# Mutating a nanobody against a Treponema LytTR family regulator

The target is a LytTR family transcriptional regulator from Treponema.

Target sequence: MKTSIILDESLKVPFAEIHAQSVTSEISRLKELIENDFVPLRLCGYDKDFAVKLLPSQIMCIYSVNKKVYAQTKDAIFEIKQRLYEIEELIPQLGLDKFIRISNSEIVNFDFVEKFDMSLTGTIGLHFKNGERTFVSRRYVKKICTSLGLK

Starting nanobody, numbered sequentially along the chain: DVQLVESGGGSVQAGGSLRLSCAASGRTSSIYARAWFRQAPGKEREFVVAIERLAGSTSYADSVKGRFTISVDNAKDTVYLQMNSLKPEDTAVYYCAARIGRFRGADEYDYWGLGTQVTVSS

Modelled complex:
Amino acid sequence: MKTSIILDESLKVPFAEIHAQSVTSEISRLKELIENDFVPLRLCGYDKDFAVKLLPSQIMCIYSVNKKVYAQTKDAIFEIKQRLYEIEELIPQLGLDKFIRISNSEIVNFDFVEKFDMSLTGTIGLHFKNGERTFVSRRYVKKICTSLGLK
Amino acid sequence: DVQLVESGGGSVQAGGSLRLSCAASGRTSSIYARAWFRQAPGKEREFVVAIERLAGSTSYADSVKGRFTISVDNAKDTVYLQMNSLKPEDTAVYYCAARIGRFRGADEYDYWGLGTQVTVSS
């Protein structure tokens, strides 16, 4: 296999493409090796005795309860091993600009937010597409308004 | 979807005890909270108790505090309501409910069982 390195200072994160006639077991293993070393955010979600890989597009929100961190999808709530601050540090490195911290205990994927309730004093209500709600804490309101172009 | 099935209802004399069960099936990993409600004849359905799955925190109606206890068996996806020191005023149909979301309205539950009758006689 021939390879080359292309430098592009405009990239926030590196990416790789493998061009092949078919997906063989060797190509699949190479893809896995690259992903493990230069990986987009990969979360293992734990539910009872099971572990699953969570993709950013599946995650509605990430929050802490009783010193544990959970990632919520539309279908389930999983425990994850990362701390909220570790997730927040990875977000800009991975270009996940829709994941925004809204409180000391919660990060929201704004792709899942349908509307904002601006009628509440000192906070913003977030209405998810599935009917759930959460609230931006007072300390984060200015940041959220700036990030979303709200006044 | 989530299905909820109550069991354990029946007749008991005042001062007695009953234990209700609510088995959940289907998409149970999405449940954030489990609750019991009750409805006496001619009255509105009223809140009895709730438990949040992750925090384990509980909330009891004042009328049942100290007499009723909610507990959970996560392996069986079943919640229990231990009802002690029962009074005739506790006579009602008891409903199990489940909420998927963390922060819906206080009375918003997404799934409901069909109920089980509890009758407390003097």
């Amino acid at each position: 296999m021939k390879t080359s390195i292309i430098l592009d200072e405009s990239l926030k994160v590196p990416f790789a493409e493998i061009h092949a006639q078919s997906v063989t077991s060797e190509i699949s293993r190479l893809k896995e090796l690259i992903e493990n070393d230069f990986v987009p955010l990969r979360l293992c979600g734990y539910d009872k005795d099971f572990a699953v890989k969570l993709l950013p597009s599946q995650i509605m929100c990430i929050y802490s309860v009783n010193k544990k961190v959970y990632a919520q999808t539309k279908d389930a709530i999983f425990e994850i091993k990362q701390r909220l601050y570790e997730i927040e540090e990875l977000i800009p490195q991975l270009g996940l600009d829709k994941f925004i911290r809204i409180s000391n205990s919660e990060i929201v994927n704004f792709d899942f937010v349908e509307k904002f309730d601006m009628s509440l004093t000192g906070t913003i209500g977030l209405h998810f597409k599935n009917g759930e709600r959460t609230f931006v804490s007072r300390r984060y309101v200015k940041k959220i308004c700036t990030s979303l172009g709200l006044k | 979807d989530v299905q909820l099935v109550e069991s354990g209802g029946g007749s008991v004399q005042a001062g007695g005890s009953l234990r209700l069960s609510c088995a959940a099936s289907g998409r149970t990993s999405s449940i954030y909270a489990r609750a019991w409600f009750r409805q006496a004849p001619g009255k509105e359905r009223e809140f009895v108790v709730a438990i949040e799955r992750l925090a384990g925190s509980t909330s009891y109606a004042d009328s049942v505090k100290g007499r009723f206890t909610i507990s959970v068996d996560n392996a069986k996806d079943t919640v229990y309501l231990q009802m002690n020191s029962l009074k005739p005023e506790d006579t009602a149909v008891y409903y199990c409910a489940a909420r998927i979301g963390r922060f819906r309205g206080a009375d918003e539950y997404d799934y409901w069982g069909l109920g089980t009758q509890v009758t407390v006689s003097s």

Every structure here, and every gain, loss or lack of change, is a computed estimate rather than a measurement.

## CDR1 and the target loop around D75

What happens when the starting design, the initial baseline, receives R27H and S30W in CDR1? The pair is expected to reduce affinity sharply. Binder R27 forms a salt bridge with target D75, while binder S30 only grazes target D75, A76 and I77. The variant cannot be placed reliably. Losing the positive charge or adding a bulky indole could each be responsible.

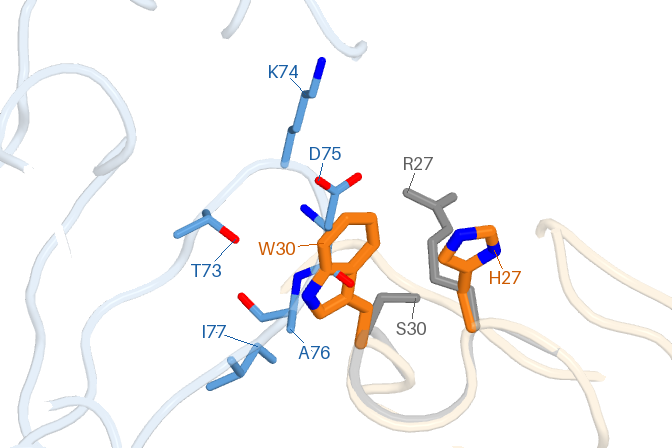
R27H and S30W overlaid on the baseline pose near target K74, D75 and A76, with old side chains gray, new ones orange and target residues blue. Dashes in these pictures mark polar contacts in a single prediction; a bond that most other predictions lack is treated as absent in the text.

How does S30W fare alongside A55V in CDR2? This combination is computed to be highly unfavorable. Binder A55 hydrogen-bonds through its backbone to target N66, a contact that a branched valine might disturb. With no dependable model of the complex, tryptophan is a shared suspect in both trials but is not isolated.

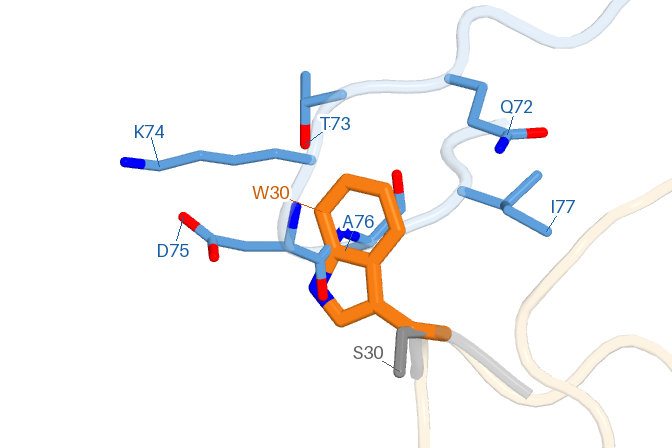
S30W overlaid on the baseline pose beside target Q72 through I77.

What do S29T in CDR1 and G105K in CDR3 do together? The predicted effect is strongly negative. Binder S29 hydrogen-bonds to target D47 and pairs backbone to backbone with target I77; binder G105 just brushes target R133. The variant's placement is uncertain. Threonine's extra methyl may crowd the site, or lysine may be repelled by the target arginine.

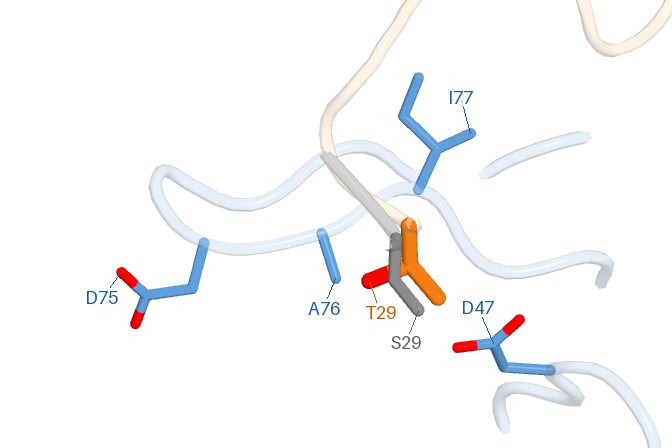
S29T overlaid on the baseline pose near target D47, D75, A76 and I77.

## CDR2 and CDR3 along the target's strands

What is the effect of R53Y in CDR2? It is predicted to destabilize the complex greatly. Binder R53 makes only marginal contact with target I77, and the tyrosine variant yields no trustworthy structure. So light a contact does not explain the size of the loss.

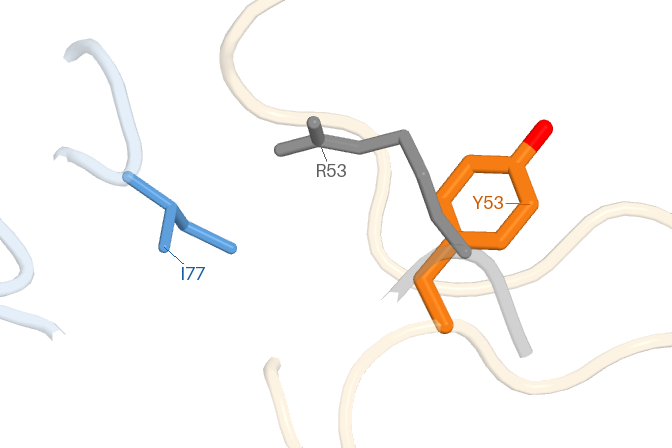
R53Y overlaid on the baseline pose next to target I77.

How does I100L in CDR3 compare with the baseline? It is computed to be essentially neutral, and isoleucine stays. Either side chain at binder position 100 only skims target E132, so exchanging these hydrophobic isomers probably changes little that the target encounters.

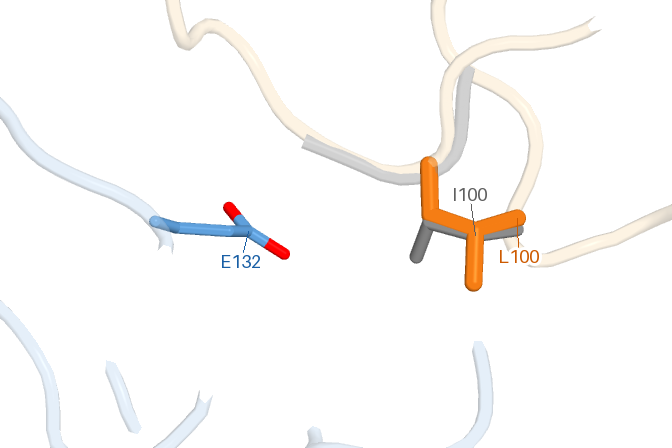
I100L beside target E132.

What follows from F103G in CDR3? A large drop in affinity is expected. The ring of binder F103 rests against target R133 and T134, and the glycine variant has no reliable binding position. Glycine removes that packing surface and makes the loop more flexible, either of which could be costly.

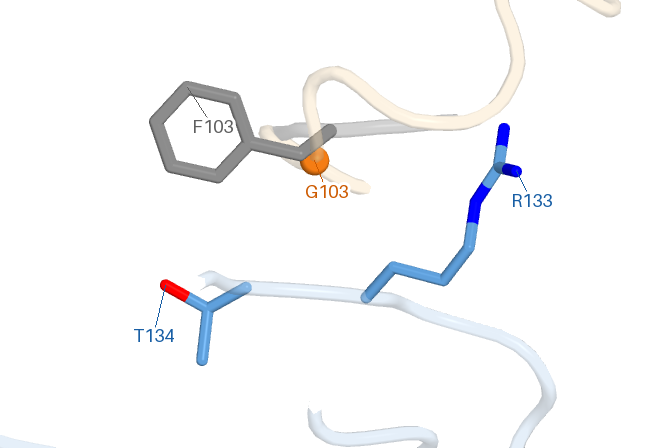
F103G overlaid on the baseline pose at target R133 and T134.

## The loops facing D47, I77 and Y63

How does the complex respond to S29H in CDR1? The mutation is computed to be unfavorable. Its geometry is unresolved, but histidine replaces the small serine that bonds to target D47. A ring may fit poorly where the binder's backbone runs close to target I77.

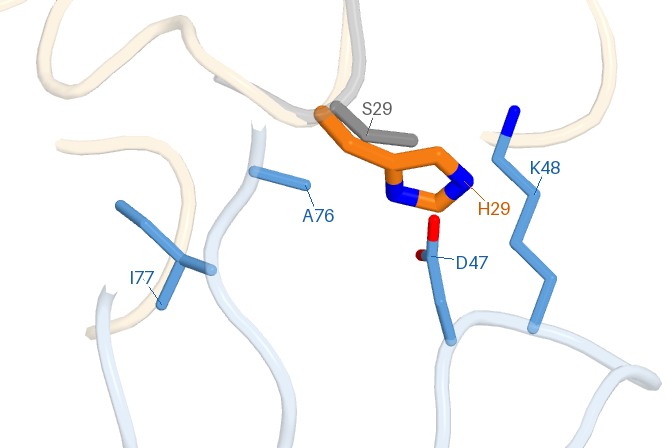
S29H overlaid on the baseline pose near target D47, K48, A76 and I77.

What about S29T paired with G101I in CDR3? These mutations are predicted to destabilize the complex severely. Binder G101 lies at the fringe of target E132, and isoleucine would add bulk and restrict the backbone there. Threonine could again disturb the bonds to target D47 and I77. The modelled arrangement is too uncertain to tell which matters.

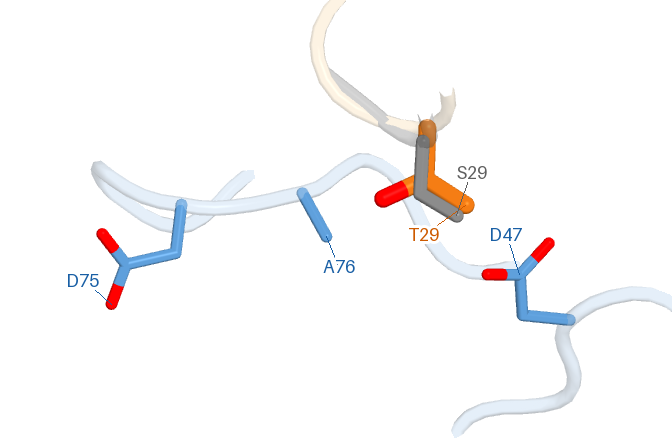
S29T overlaid on the baseline pose beside target D47, D75 and A76.

What comes of combining L54V in CDR2 with F103Y in CDR3? The predicted effect is heavily negative, with no convincing bound structure. Binder L54 nestles against target Y63, V65 and Y70, a hydrophobic patch that the shorter valine may fill less well. Tyrosine also adds a hydroxyl to the ring facing target R133 and T134, so the cause remains open.

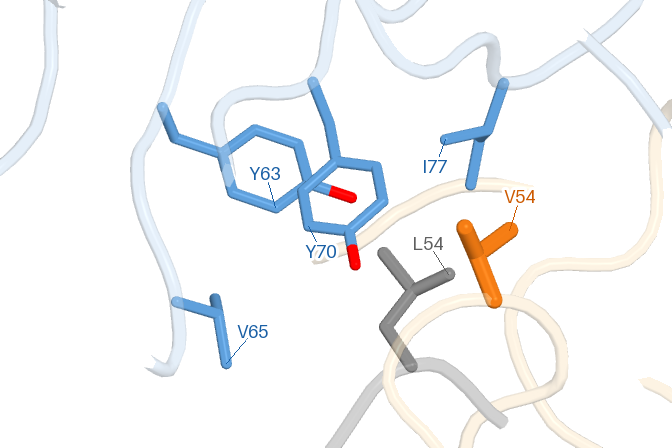
L54V at target Y63, V65, Y70 and I77.

How do Y32L in CDR1 and R104K in CDR3 perform? Together they are expected to enhance affinity, and both enter the baseline. Binder Y32 lies against target Y63, whereas L32 meets target I77, a natural aliphatic partner. Binder R104 hydrogen-bonds to the backbone of target N130, while K104 only brushes target R133.

Elsewhere, binder S29 gains packing with target A76 and binder F103 with target F135, although binder R102 loses its backbone hydrogen bond to target E132. Better nonpolar fit may outweigh the lost bonds, but neither mutation can be credited separately.

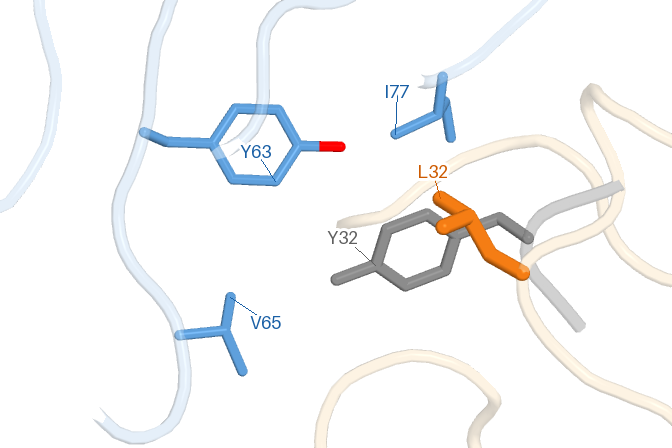
Y32L among target Y63, V65 and I77.

What happens when this baseline takes S29L in CDR1 and R102F in CDR3? The pair is computed to be very unfavorable. Leucine cannot reproduce the serine's side-chain hydrogen bond to target D47. Binder R102 both leans on target Y63 and forms a salt bridge with target E106, and phenylalanine could supply only the packing. These losses are plausible causes, though the variant has no credible pose.

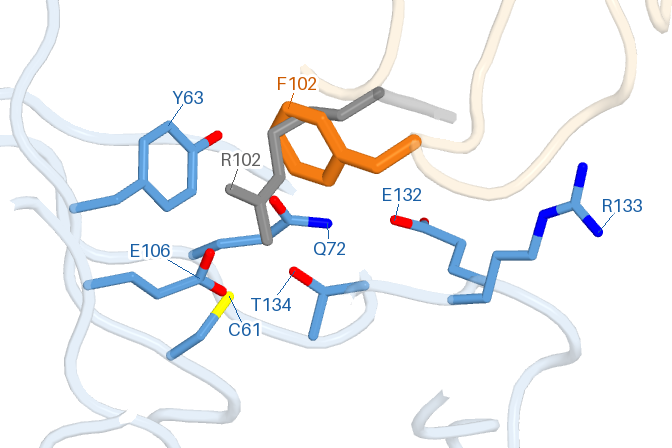
R102F overlaid on the baseline pose near target Y63, E106, E132, R133 and T134.

What is the result of S30I in CDR1 with L54R in CDR2? Affinity is expected to fall steeply. Arginine would bring a charge to the hydrophobic patch of target Y63, V65 and Y70, while isoleucine would add branching beside target D75 and A76. No reliable complex emerges to separate these possibilities.

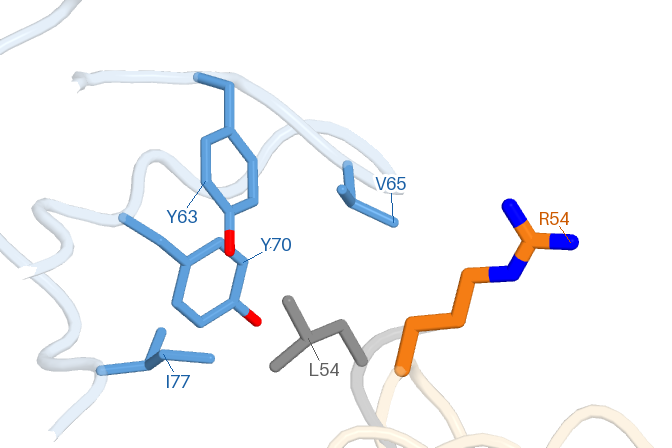
L54R overlaid on the baseline pose at target Y63, V65, Y70 and I77.

## The K74 loop and the strand around F135

What does S30N do in CDR1? The predicted effect is negligible, so the baseline keeps serine. Where serine makes only glancing contact, binder N30 hydrogen-bonds to the backbone of target K74, D75 and A76 and sits against D75 and A76. However, binder S29 loses its hydrogen bond to target D47. That loss, along with the cost of taking an amide out of water, may cancel the gains.

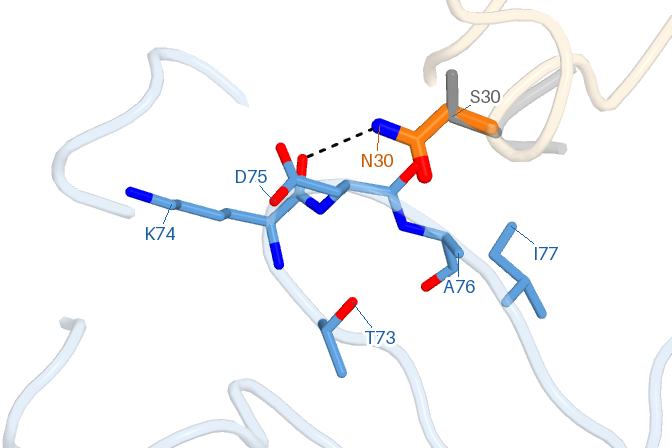
S30N beside target T73 through I77.

How do R27S in CDR1 and F103Y in CDR3 fare together? They are predicted to destabilize the complex substantially. Binder S27 hardly reaches target D75, giving up arginine's packing and salt bridge. Binder Y103 still contacts target R133 and F135, but lacks phenylalanine's packing with target T134 and its backbone hydrogen bond to R133. Both sites lose interactions, and either could drive the decline.

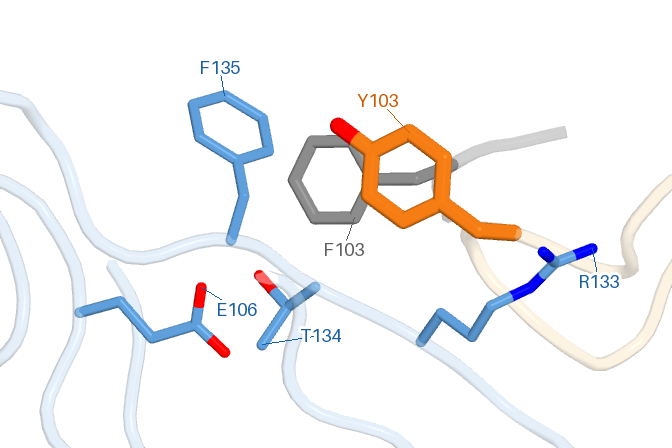
F103Y near target E106, R133, T134 and F135.

What is the outcome of S30L in CDR1? It is computed to be favorable and joins the baseline. Binder L30 lies against target K74, D75 and A76, turning serine's faint contact into real packing, although binder F103 no longer packs against target R133. Even a charged loop offers nonpolar surface, such as lysine's methylenes and alanine's methyl. Leucine seems able to cover it without displacing neighboring binder residues.

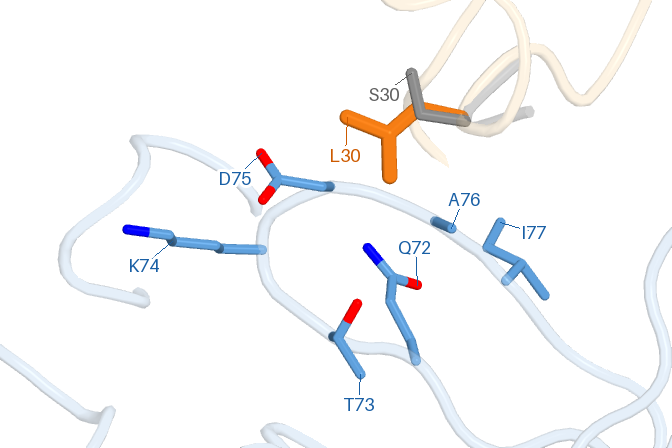
S30L alongside target Q72 through I77.

What do S29R in CDR1 and R102H in CDR3 bring to this baseline? A major reduction in affinity is expected, and the binder's position becomes uncertain. Arginine could in principle pair with target D47, but may be too large for serine's place beside target A76 and I77. Histidine is shorter than binder R102 and mostly uncharged, making it a doubtful partner for target E106.

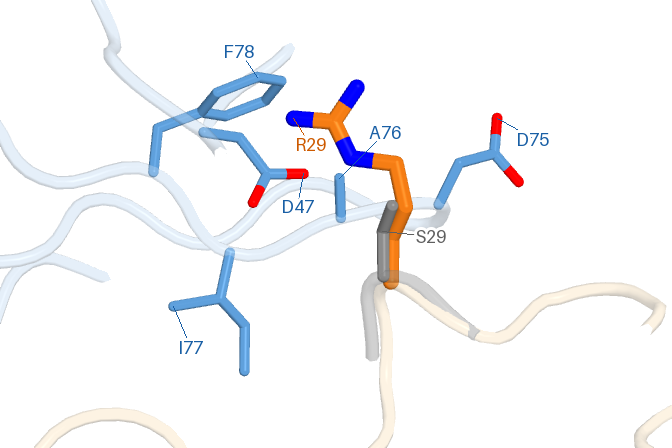
S29R overlaid on the baseline pose near target D47, A76, I77 and F78.

How does L30Y in CDR1 affect the design? The predicted effect is strongly negative. Binder Y30 retains leucine's packing with target K74, D75 and A76 and adds hydrogen bonds to the backbone of K74 and D75. Yet binder S29 loses its backbone pairing with target I77. Binder R53, which in this baseline forms a salt bridge with target D47 and a hydrogen bond to the I77 backbone, loses both. The larger ring appears to win local contacts at its neighbors' expense.

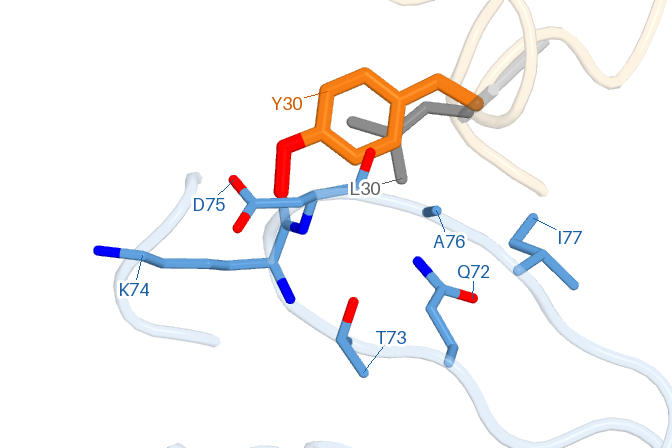
L30Y next to target Q72 through I77.

What happens with R27Y in CDR1? It is predicted to destabilize the complex greatly. Binder R27 forms a salt bridge with target D75 and a hydrogen bond to the backbone of target K74. With tyrosine the nanobody shifts, and Y27 lands against target F135. Binder L30 loses its packing with target K74, and binder R53 its salt bridge with target D47. The arginine therefore seems to help hold the whole nanobody in position.

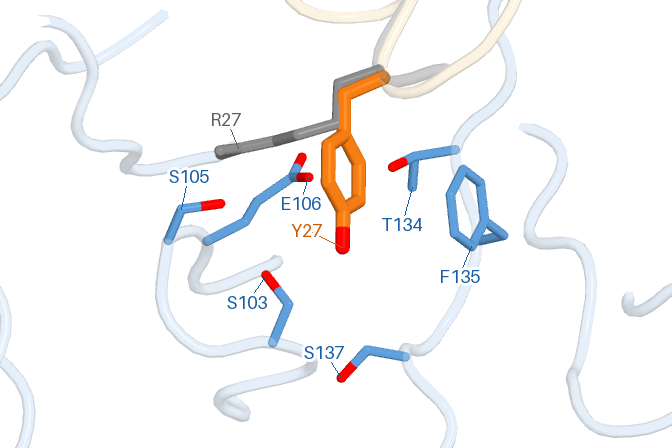
R27Y near target E106, T134, F135 and S137, with the old binder overlaid on the new pose.

## What the target wants from a binder

The best design carries S30L, Y32L and R104K. It is predicted to bind far better than the starting nanobody, with moderate confidence in the modelled interface.

Final sequence: DVQLVESGGGSVQAGGSLRLSCAASGRTSLILARAWFRQAPGKEREFVVAIERLAGSTSYADSVKGRFTISVDNAKDTVYLQMNSLKPEDTAVYYCAARIGRFKGADEYDYWGLGTQVTVSS

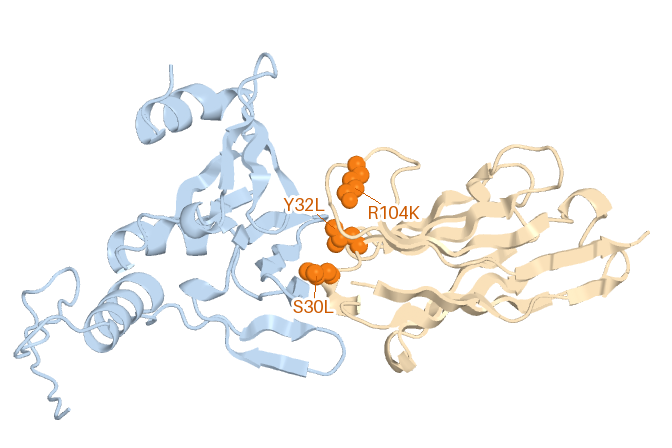
The final complex, with the target pale blue, the binder pale orange and side chains that differ from the start as orange spheres.

The predictions favor long, positively charged side chains opposite the target's acidic residues: binder R27 at D75, R53 at D47 and R102 at E106. Tyrosine alone is strongly disfavored at 27 or 53, while the evidence for 102 comes from paired mutations. The framework's D77 adds a salt bridge with target K48, and binder A55 a backbone hydrogen bond to target N66.

They also favor well-fitted hydrophobic side chains: binder L30 against target K74 through A76, L32 against I77, L54 against Y63, V65 and Y70, and F103 against T134 and F135. The support for L32 is shared with K104, and L54 is changed only in pairs. Binder position 29 appears to need its small serine, which bonds to target D47 while its backbone pairs with I77.

The modelled results argue against enlarging binder position 29, placing large aromatics at 30, stripping the ring from 103 or giving up the salt bridges. Extra hydrogen bonds bring no predicted gain at position 30, where they come with lost contacts nearby.